Student: What are the two starting sequences?

Tutor: The target is a probable ferredoxin from Blastopirellula, and the sequence may be one domain of it. Ferredoxins are iron-sulfur proteins that carry electrons.
Target: MPNWVRVAAISEVPADGGLERVVAGRIIGLFCVDDRYFAIDGICAHQGGPVGKGGICGAIVTCPWHGWQYDVTSGKHELSEIRQQTFPVERRGDDLFVDMEERS
The binder is a nanobody, a single antibody domain that usually grips its target with three loops, CDR1, CDR2 and CDR3.
Starting binder: QVQLQESGGGLVQPGGSLRLSCAASGSIFRILTSGWYRQTPGNQRELVATIYYGGFTEYADSLKGRFTISRENAENTVYLQMNSLKPEDTAIYYCKYVIVTEDLEYYEYWGQGTQVTVSS

Predicted structure:
């Protein structure tokens, strides 16, 4: 069952980085790429760094601790089979909602 | 607001074993890393072992599998099993936690240290 949660106003998401939010007991990174919005697990799968604080270039976020790079649209690490979990995002007016239901 | 309780140190003969533990309590949203460092007089603290949020572990190269880090997430407790102890393992051992709060602030906490002495 979907679990949609309001996480931010659209205006809060930086153009060149991410926005961290605590949502349903999880840390989530929110990103804007070409006027589309994406949500990934905010804790880096490598060593636990704050990927949601990372800089973004195109769709690629760089974790500030050890420089691992992830495509925010898919969660994929650029150089391995490792993935950050992703979450569906819906724009509803000026607000962003994220489906916090766990998906395979 | 976070308290660390270390235990398990003491005096041991060469070749012996000790198990250190460090329980964290207080206002904890997420533990990002936990681990162990050690320090001898006149030297800087050095890494012994770290366990990361996702369960990945890292060890100082010089320990060569003699030490094993583990954790119990339900109890917020990290353990260091030390086997085949040598006199050069004599040090004060400190646990370290890195946590994040619900306000997305990151903090390091250090234990007070526990003495491990391996007789020569």
């Amino acid at each position: 069952m979907p679990n949609w949660v309001r996480v931010a106003a659209i205006s809060e998401v930086p153009a060149d980085g991410g926005l961290e939010r605590v949502v349903a007991g999880r840390i989530i990174g929110l990103f804007c790429v070409d006027d589309r919005y994406f949500a990934i697990d905010g804790i880096c799968a490598h060593q636990g760094g704050p990927v949601g604080k990372g800089g973004i270039c195109g769709a690629i976020v760089t974790c500030p601790w050890h420089g691992w790079q992830y495509d925010v649209t898919s969660g994929k690490h650029e150089l391995s089979e490792i993935r950050q979990q992703t979450f569906p995002v819906e724009r509803r007016g000026d607000d962003l909602f994220v489906d916090m239901e766990e998906r395979s | 607001q976070v308290q660390l309780q270390e235990s398990g140190g003491g005096l041991v003969q060469p070749g012996g074993s000790l198990r250190l533990s460090c329980a964290a309590s207080g206002s904890i949203f997420r533990i990002l890393t936990s681990g162990w460092y050690r320090q001898t007089p006149g030297n800087q603290r050095e890494l012994v072992a770290t366990i990361y949020y996702g369960g990945f572990t890292e060890y100082a190269d010089s320990l060569k599998g003699r030490f094993t880090i583990s954790r119990e997430n339900a109890e917020n407790t990290v353990y260091l099993q030390m086997n085949s102890l040598k006199p050069e393992d004599t040090a004060i051992y400190y646990c370290k936690y890195v946590i994040v709060t619900e306000d997305l602030e990151y903090y390091e906490y250090w234990g007070q240290g526990t003495q491990v002495t391996v007789s020569s």
Residues are numbered straight along each chain, not by an antibody scheme.

Student: Which part of the target matters here?

Tutor: A patch built from strands and loops. The strands supply Glu20, Val22, Arg26, Ile27, Asp41 and Trp68. The loops supply Gly25, Ile43, Cys44, Ala45, His46, Gln47, Gly48, Pro50, Trp65 and Ile82. So there are greasy spots, a few charges and some exposed backbone. Structures and outcomes alike are computed here: "better" and "worse" reflect predicted interfaces, not measured affinities.

Student: The first step is Phe29→Gln in CDR1. What does Phe29 touch in the starting binder?

Tutor: Nothing that can be stated reliably, because the model can't settle how the starting binder docks. The mutation swaps an aromatic side chain for a polar one. The predicted effect is close to nil, so the start remains the current lead. Gln29 has no dependable placement either, so the contacts give no reason.

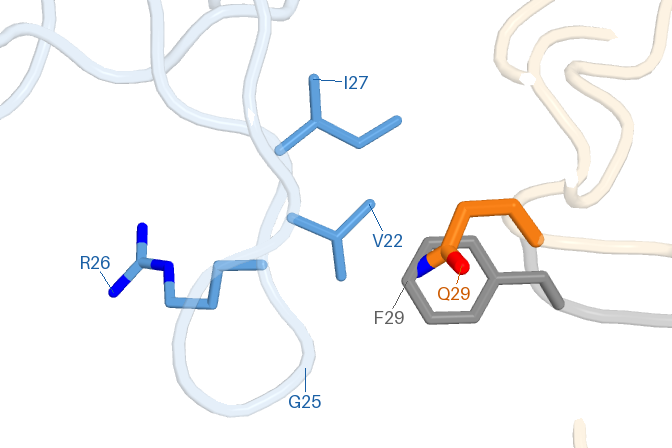
Phe29→Gln, with the old side chain in gray, the new one in orange, and target residues Val22, Gly25, Arg26 and Ile27 in blue. Here and below, any dashes link polar atoms that lie close in one sampled model; the text goes by what most predictions agree on, which may be fewer bonds.

Student: Next is Phe29→Tyr + Tyr53→Met, in CDR1 and CDR2. What is at stake?

Tutor: One aromatic gains a hydroxyl, while another is replaced by a flexible, greasy chain. Neither old residue has a trustworthy contact in the lead. The double mutant ranks worse, and the start stays the current lead. Since the docking is still unsettled, nothing shows which mutation is responsible, or why.

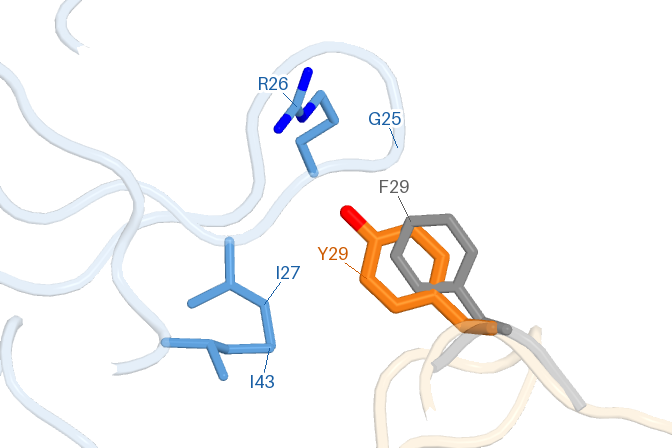
Phe29→Tyr, with the old binder laid onto the new pose, near target residues Gly25, Arg26, Ile27 and Ile43.

Student: Then Tyr52→Phe + Phe56→Ile, both in CDR2. What do those positions do beforehand?

Tutor: Again, no contact can be assigned to either with confidence. Tyr52 loses its hydroxyl, and Phe56 trades its ring for a branched aliphatic chain. The pair is predicted to bind better, and it becomes the current lead. Phe52 now lies against the target's Gln47, while Ile56 only grazes Ala45 and His46. The mutations come together, so neither can claim the gain.

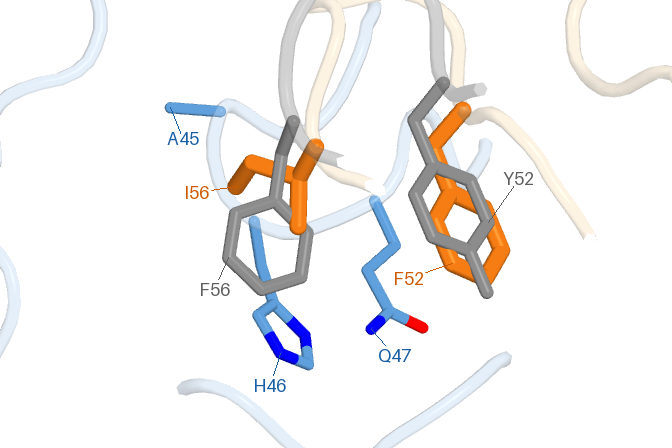
Tyr52→Phe + Phe56→Ile near target residues Ala45, His46 and Gln47.

Student: The next mutation is Leu104→Tyr in CDR3. What does Leu104 contact in the current lead?

Tutor: It nestles against the target's Glu20, Arg21, Val22 and Ile27. Tyrosine is bulkier and carries a hydroxyl. The modelled interaction gets much weaker, so Leu104 stays. Tyr104 has no reliable position at the interface. A likely reason is size: the larger ring may not fit where leucine does.

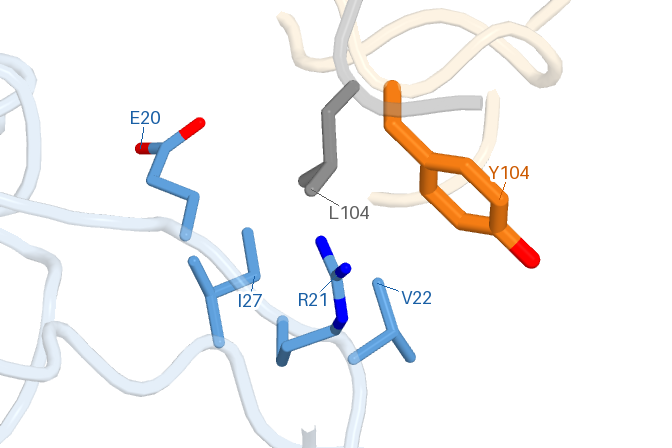
Leu104→Tyr beside target residues Glu20, Arg21, Val22 and Ile27.

Student: Now Leu32→Arg in CDR1. What is Leu32 doing?

Tutor: It rests on the target's Trp65, greasy chain against aromatic ring. Arginine is longer and positively charged. This is predicted to diminish binding strongly, and the lead is unchanged. The Trp65 contact is no longer seen with confidence, but the contacts don't show why the whole interface suffers so much.

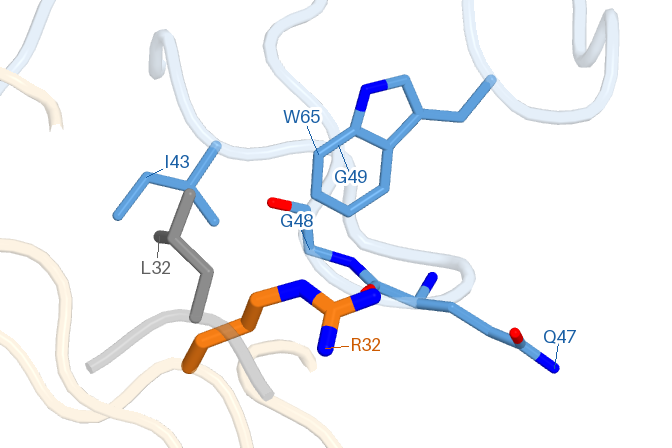
Leu32→Arg near target residues Ile43, Gln47, Gly48, Gly49 and Trp65.

Student: Back to CDR3 with Leu104→Ile. How different is that?

Tutor: It is a subtle change: the same atoms, branched differently, at the spot where Leu104 meets Glu20, Arg21, Val22 and Ile27. The variant ranks better and is the new current lead. Ile104 keeps Glu20 and Ile27 but loses its clear contact with Arg21 and Val22. Elsewhere, the binder's Phe29 now covers Arg26, and Arg30 meets Ile43 while sitting near the like-charged Arg26. Contacts from Leu32 and Val98 to Trp65 disappear, as does a hydrogen bond from Tyr106 to Glu20. With gains and losses so mixed, the contacts don't explain the improvement.

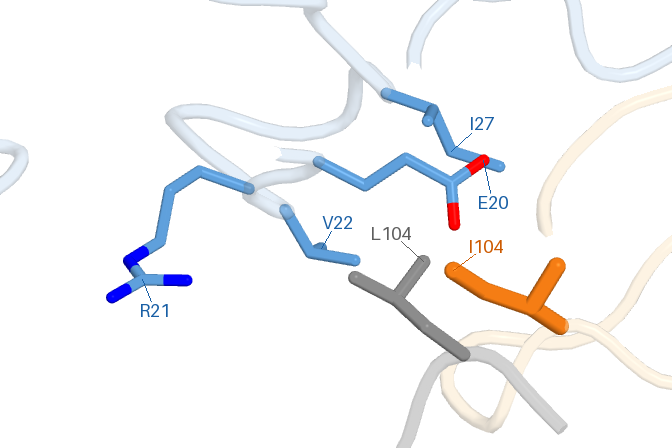
Leu104→Ile beside target residues Glu20, Arg21, Val22 and Ile27.

Student: The next pair is Phe29→Glu + Tyr53→Ile. What do the old residues touch now?

Tutor: Phe29 packs among the target's Val22, Gly25, Arg26 and Ile27. Tyr53 hydrogen-bonds to Asp41 and also leans on Asp41 and Ile43. The pair is predicted to bind much worse, and the lead stands. Neither new residue is placed with confidence. The double mutant probably suffers from giving up an aromatic contact and a hydrogen-bonding one together, though the step can't divide the blame.

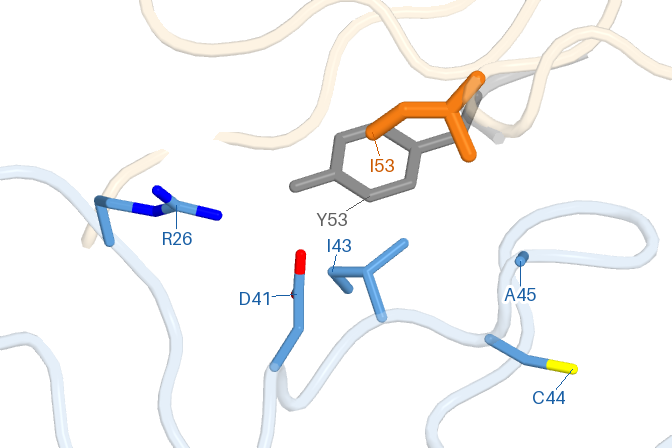
Tyr53→Ile, from the pair with Phe29→Glu, near target residues Arg26, Asp41, Ile43, Cys44 and Ala45.

Student: Leu32→Arg comes up again, this time with Ile104 in the lead. Is Leu32 in the same place?

Tutor: Not quite. It now packs against Ile43 rather than Trp65. The predicted effect is strongly negative, and Leu32 remains. Arg32 has no settled contact. Losing a greasy contact with Ile43 may contribute, but that is a small loss beside so large a drop.

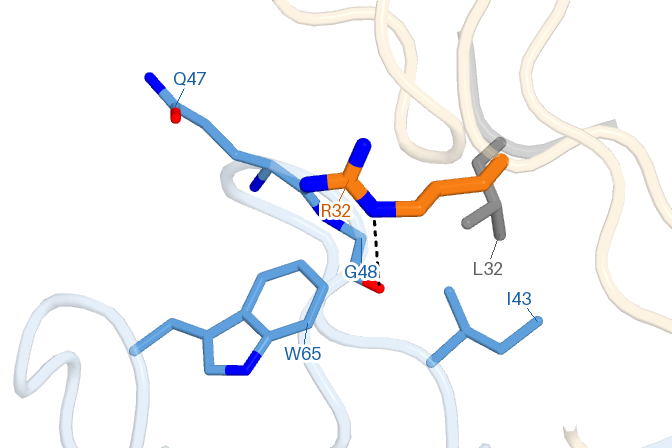
Leu32→Arg, in the background with Ile104, near target residues Ile43, Gln47, Gly48 and Trp65.

Student: Next, Val98→Lys in CDR3. What does Val98 contribute?

Tutor: It has no steady contact with the target in the current lead. Lysine is longer and adds a positive charge. The modelled interaction gets far stronger, and Lys98 is carried forward. The new side chain itself only brushes Trp65. The clearer changes lie elsewhere: the binder's Thr33 now meets Gln47, and Tyr53 adds packing on Ala45 and a backbone-to-backbone hydrogen bond with His46. Lysine's own contact is too slight to explain the size of the gain.

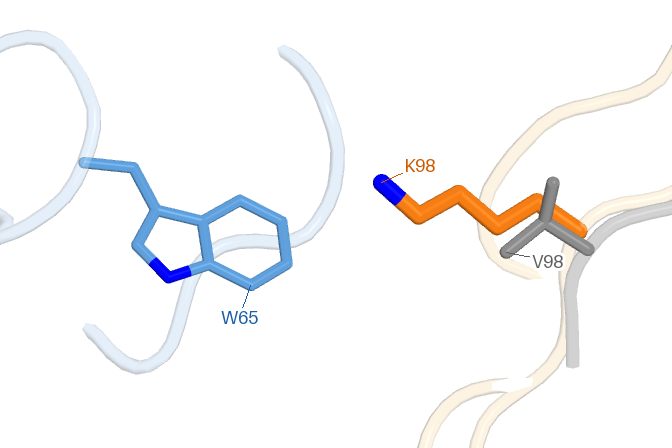
Val98→Lys near target residue Trp65.

Student: Now Phe52→Leu in CDR2. What would that change?

Tutor: Phe52 lies across the target's His46 and Gln47, and leucine is smaller and has no ring. The mutant ranks worse, so Phe52 stays in the lead. Leu52 still reaches His46 but loses Gln47. The likely reason is the missing aromatic ring, which covers more of this polar pair.

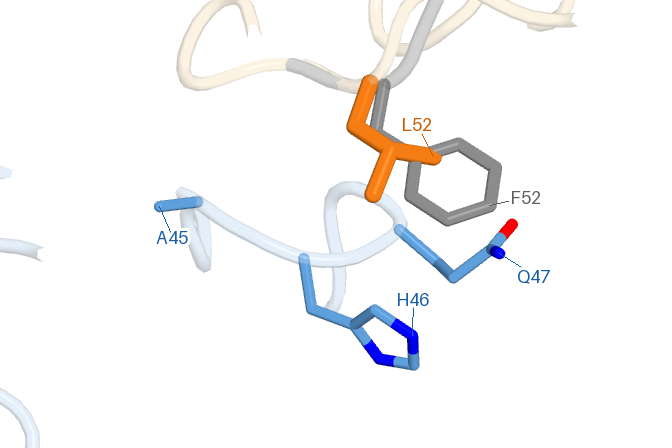
Phe52→Leu near target residues Ala45, His46 and Gln47.

Student: Then Gly54→Arg, also in CDR2. Glycine has no side chain, so what does it do?

Tutor: Its backbone hydrogen-bonds with the backbone of the target's Ala45. Arginine brings a long, positive side chain close to Asp41. The result is predicted to bind far worse, and Gly54 is kept. Arg54 does form a salt bridge with Asp41 and packs on Ala45, yet the backbone hydrogen bond goes. Arg30 also loses Ile43, and Leu32 loses Gly48, while Ile104 and Tyr106 pick up contacts. The likely cause is bulk: a large side chain may push the loop out of a close fit that glycine allows.

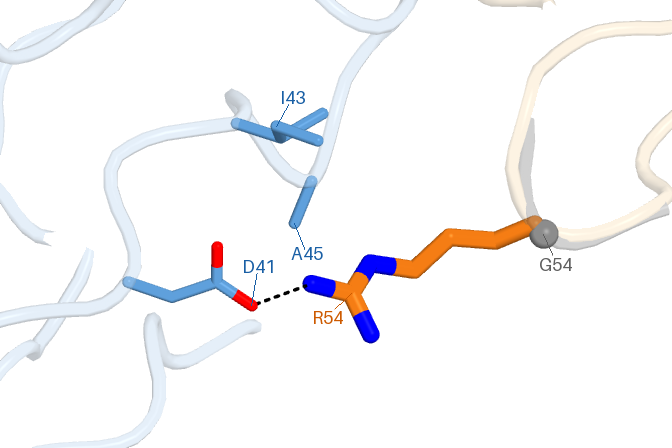
Gly54→Arg, with the old binder laid onto the new pose, near target residues Asp41, Ile43 and Ala45.

Student: Tyr53→Leu is next, on its own. What does Tyr53 hold at this point?

Tutor: A good deal: a hydrogen bond to Asp41, packing on Asp41, Ile43 and Ala45, and the backbone pairing with His46. Leucine is greasy but has neither ring nor hydroxyl. This is predicted to diminish binding sharply, so the lead keeps Tyr53. None of those contacts survives with confidence. Leucine can't hydrogen-bond to Asp41 through its side chain, which probably accounts for part of the loss.

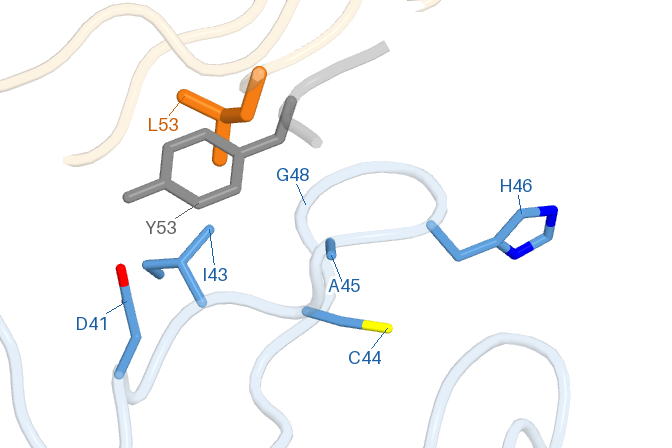
Tyr53→Leu near target residues Asp41, Ile43, Cys44, Ala45, His46 and Gly48.

Student: The next step is Phe29→Leu + Leu32→Arg in CDR1. What are the old contacts?

Tutor: Phe29 packs on Val22, Gly25, Arg26 and Ile27, and Leu32 on Ile43 and Gly48. The pair is predicted to boost binding, and it becomes the current lead. Leu29 keeps Val22, Gly25 and Ile27, while the binder's Arg30 now covers Arg26. Arg32 hydrogen-bonds to the backbone of Gln47 and Gly48 and packs on Gly48 and Trp65. Those polar contacts are a plausible source of the gain, but the two mutations aren't separated. Arg32 did badly in two earlier leads, both with Phe29 and Val98, so its value seems to depend on its surroundings.

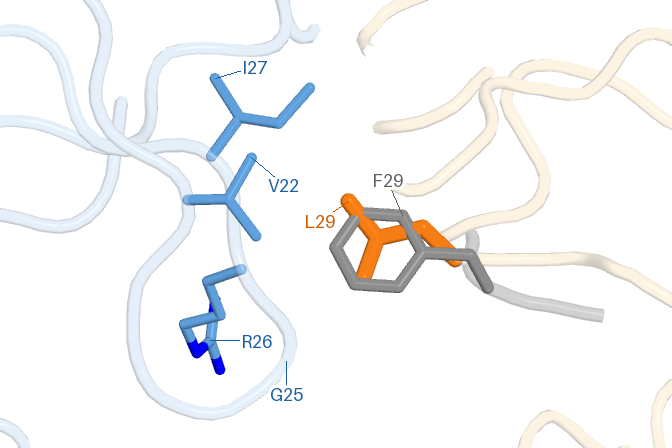
Phe29→Leu, from the pair with Leu32→Arg, near target residues Val22, Gly25, Arg26 and Ile27.

Student: Now Phe52→Tyr, which restores the starting residue. What is Phe52 touching?

Tutor: His46 and Gln47, as before. The mutation only adds a hydroxyl to the ring. The two versions rank about level, and Phe52 stays. Tyr52 packs on the same two residues, which suggests that the ring matters here and the hydroxyl hardly does.

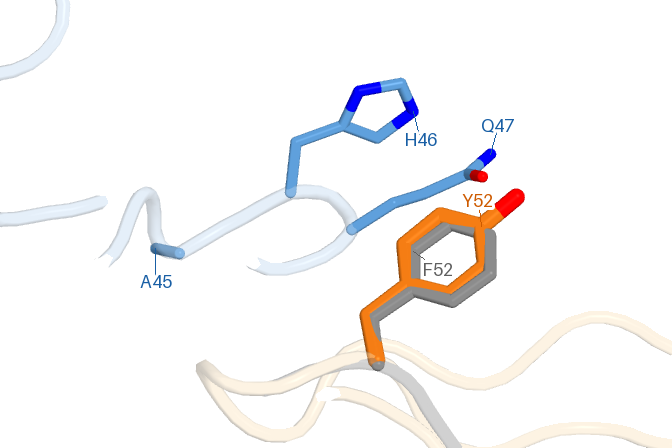
Phe52→Tyr near target residues Ala45, His46 and Gln47.

Student: The same mutation returns with a partner: Phe52→Tyr + Tyr106→Pro. What does Tyr106 do?

Tutor: It sits in CDR3 and packs on the target's Trp65, while Phe52 still covers His46 and Gln47. The modelled interaction gets much weaker, and the lead holds. Neither new residue is placed reliably. Because Phe52→Tyr alone changes almost nothing in this same lead, suspicion falls on Pro106, by itself or in combination. Proline has no aromatic ring to set against Trp65.

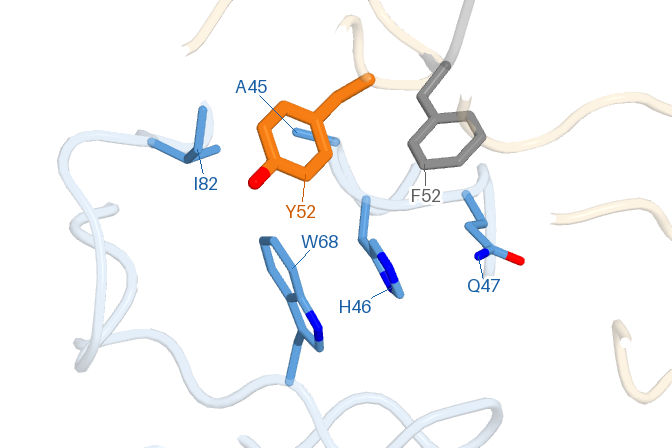
Phe52→Tyr, from the pair with Tyr106→Pro, near target residues Ala45, His46, Gln47, Trp68 and Ile82.

Student: Then Arg32→Tyr in CDR1. What could tyrosine keep?

Tutor: Arg32 makes hydrogen bonds to the backbone of Gln47 and Gly48 and packs on Gly48 and Trp65. Tyrosine could keep the packing, and it has a hydroxyl but no charge. It ranks far worse, and Arg32 stays. The packing on Gly48 and Trp65 does survive, but the hydrogen bonds don't. Thr33, Phe52 and Tyr53 also lose contacts with Gln47, His46 and Ala45 respectively. Losing Arg32's hydrogen bonds is the likeliest reason.

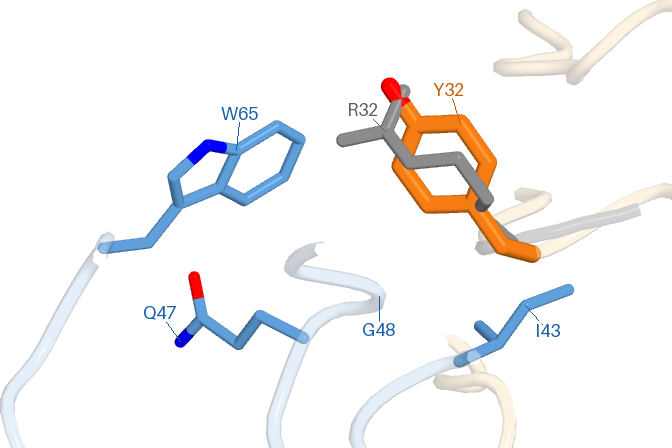
Arg32→Tyr near target residues Ile43, Gln47, Gly48 and Trp65.

Student: Next is Ile104→Asp in CDR3. What surrounds Ile104 now?

Tutor: Glu20, Val22 and Ile27 of the target. Aspartate is shorter and negatively charged. The predicted effect is strongly negative, and Ile104 is retained. Asp104 finds no dependable place. A negative charge beside Glu20 and two greasy residues is a probable reason.

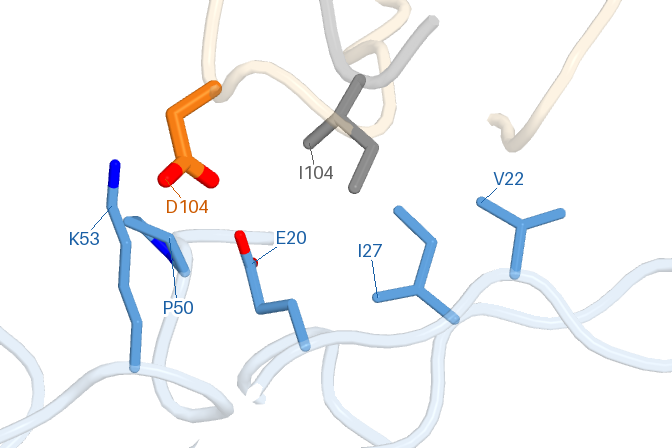
Ile104→Asp, with the variant laid onto the earlier design's pose, near target residues Glu20, Val22, Ile27, Pro50 and Lys53.

Student: So which design is the best overall?

Tutor: The one that has led since Phe29→Leu + Leu32→Arg. It also carries Tyr52→Phe, Phe56→Ile, Val98→Lys and Leu104→Ile, and it is predicted to bind far better than the start.
Final binder: QVQLQESGGGLVQPGGSLRLSCAASGSILRIRTSGWYRQTPGNQRELVATIFYGGITEYADSLKGRFTISRENAENTVYLQMNSLKPEDTAIYYCKYKIVTEDIEYYEYWGQGTQVTVSS

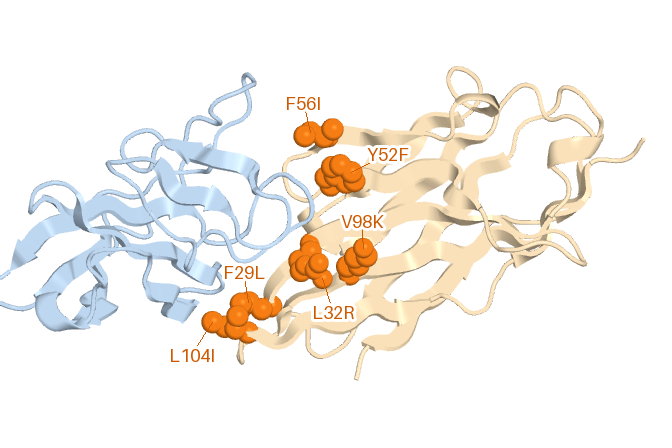
The whole final complex, with the target in pale blue, the binder in pale orange, and the side chains that differ from the start shown as orange spheres.

Student: What does this target want from a binder, then?

Tutor: The predictions favor a different chemistry from each loop. In CDR3, position 104 wants a compact aliphatic chain against Glu20, Val22 and Ile27: isoleucine ranks above leucine, while tyrosine and aspartate both fare far worse. Position 106 seems to want an aromatic ring on Trp65, though proline was tried only alongside another mutation. Lys98 helps greatly, for reasons its own contacts don't reveal.

In CDR2, position 52 wants a flat ring over His46 and Gln47, and phenylalanine and tyrosine serve about equally. Tyr53 looks central, joining a hydrogen bond to Asp41 with packing on Ile43 and Ala45, and greasy replacements do poorly. Gly54 should stay small, since even a new salt bridge to Asp41 doesn't rescue arginine there. Ile56 packs on Trp68 and Ile82 in the final model, but its own share is never isolated.

In CDR1, Leu29 covers Val22, Gly25 and Ile27, and Arg32 reaches the backbone of Gln47 and Gly48. They arrive together, so their credit stays shared, and Arg32 is favored only in the later setting.

What to avoid, then, is bulk or negative charge at 104, a large side chain at 54, and the loss of the tyrosine at 53. It also pays to retest a mutation when its neighbors change. All of this is what the models favor, and whether any of these designs really binds is unknown.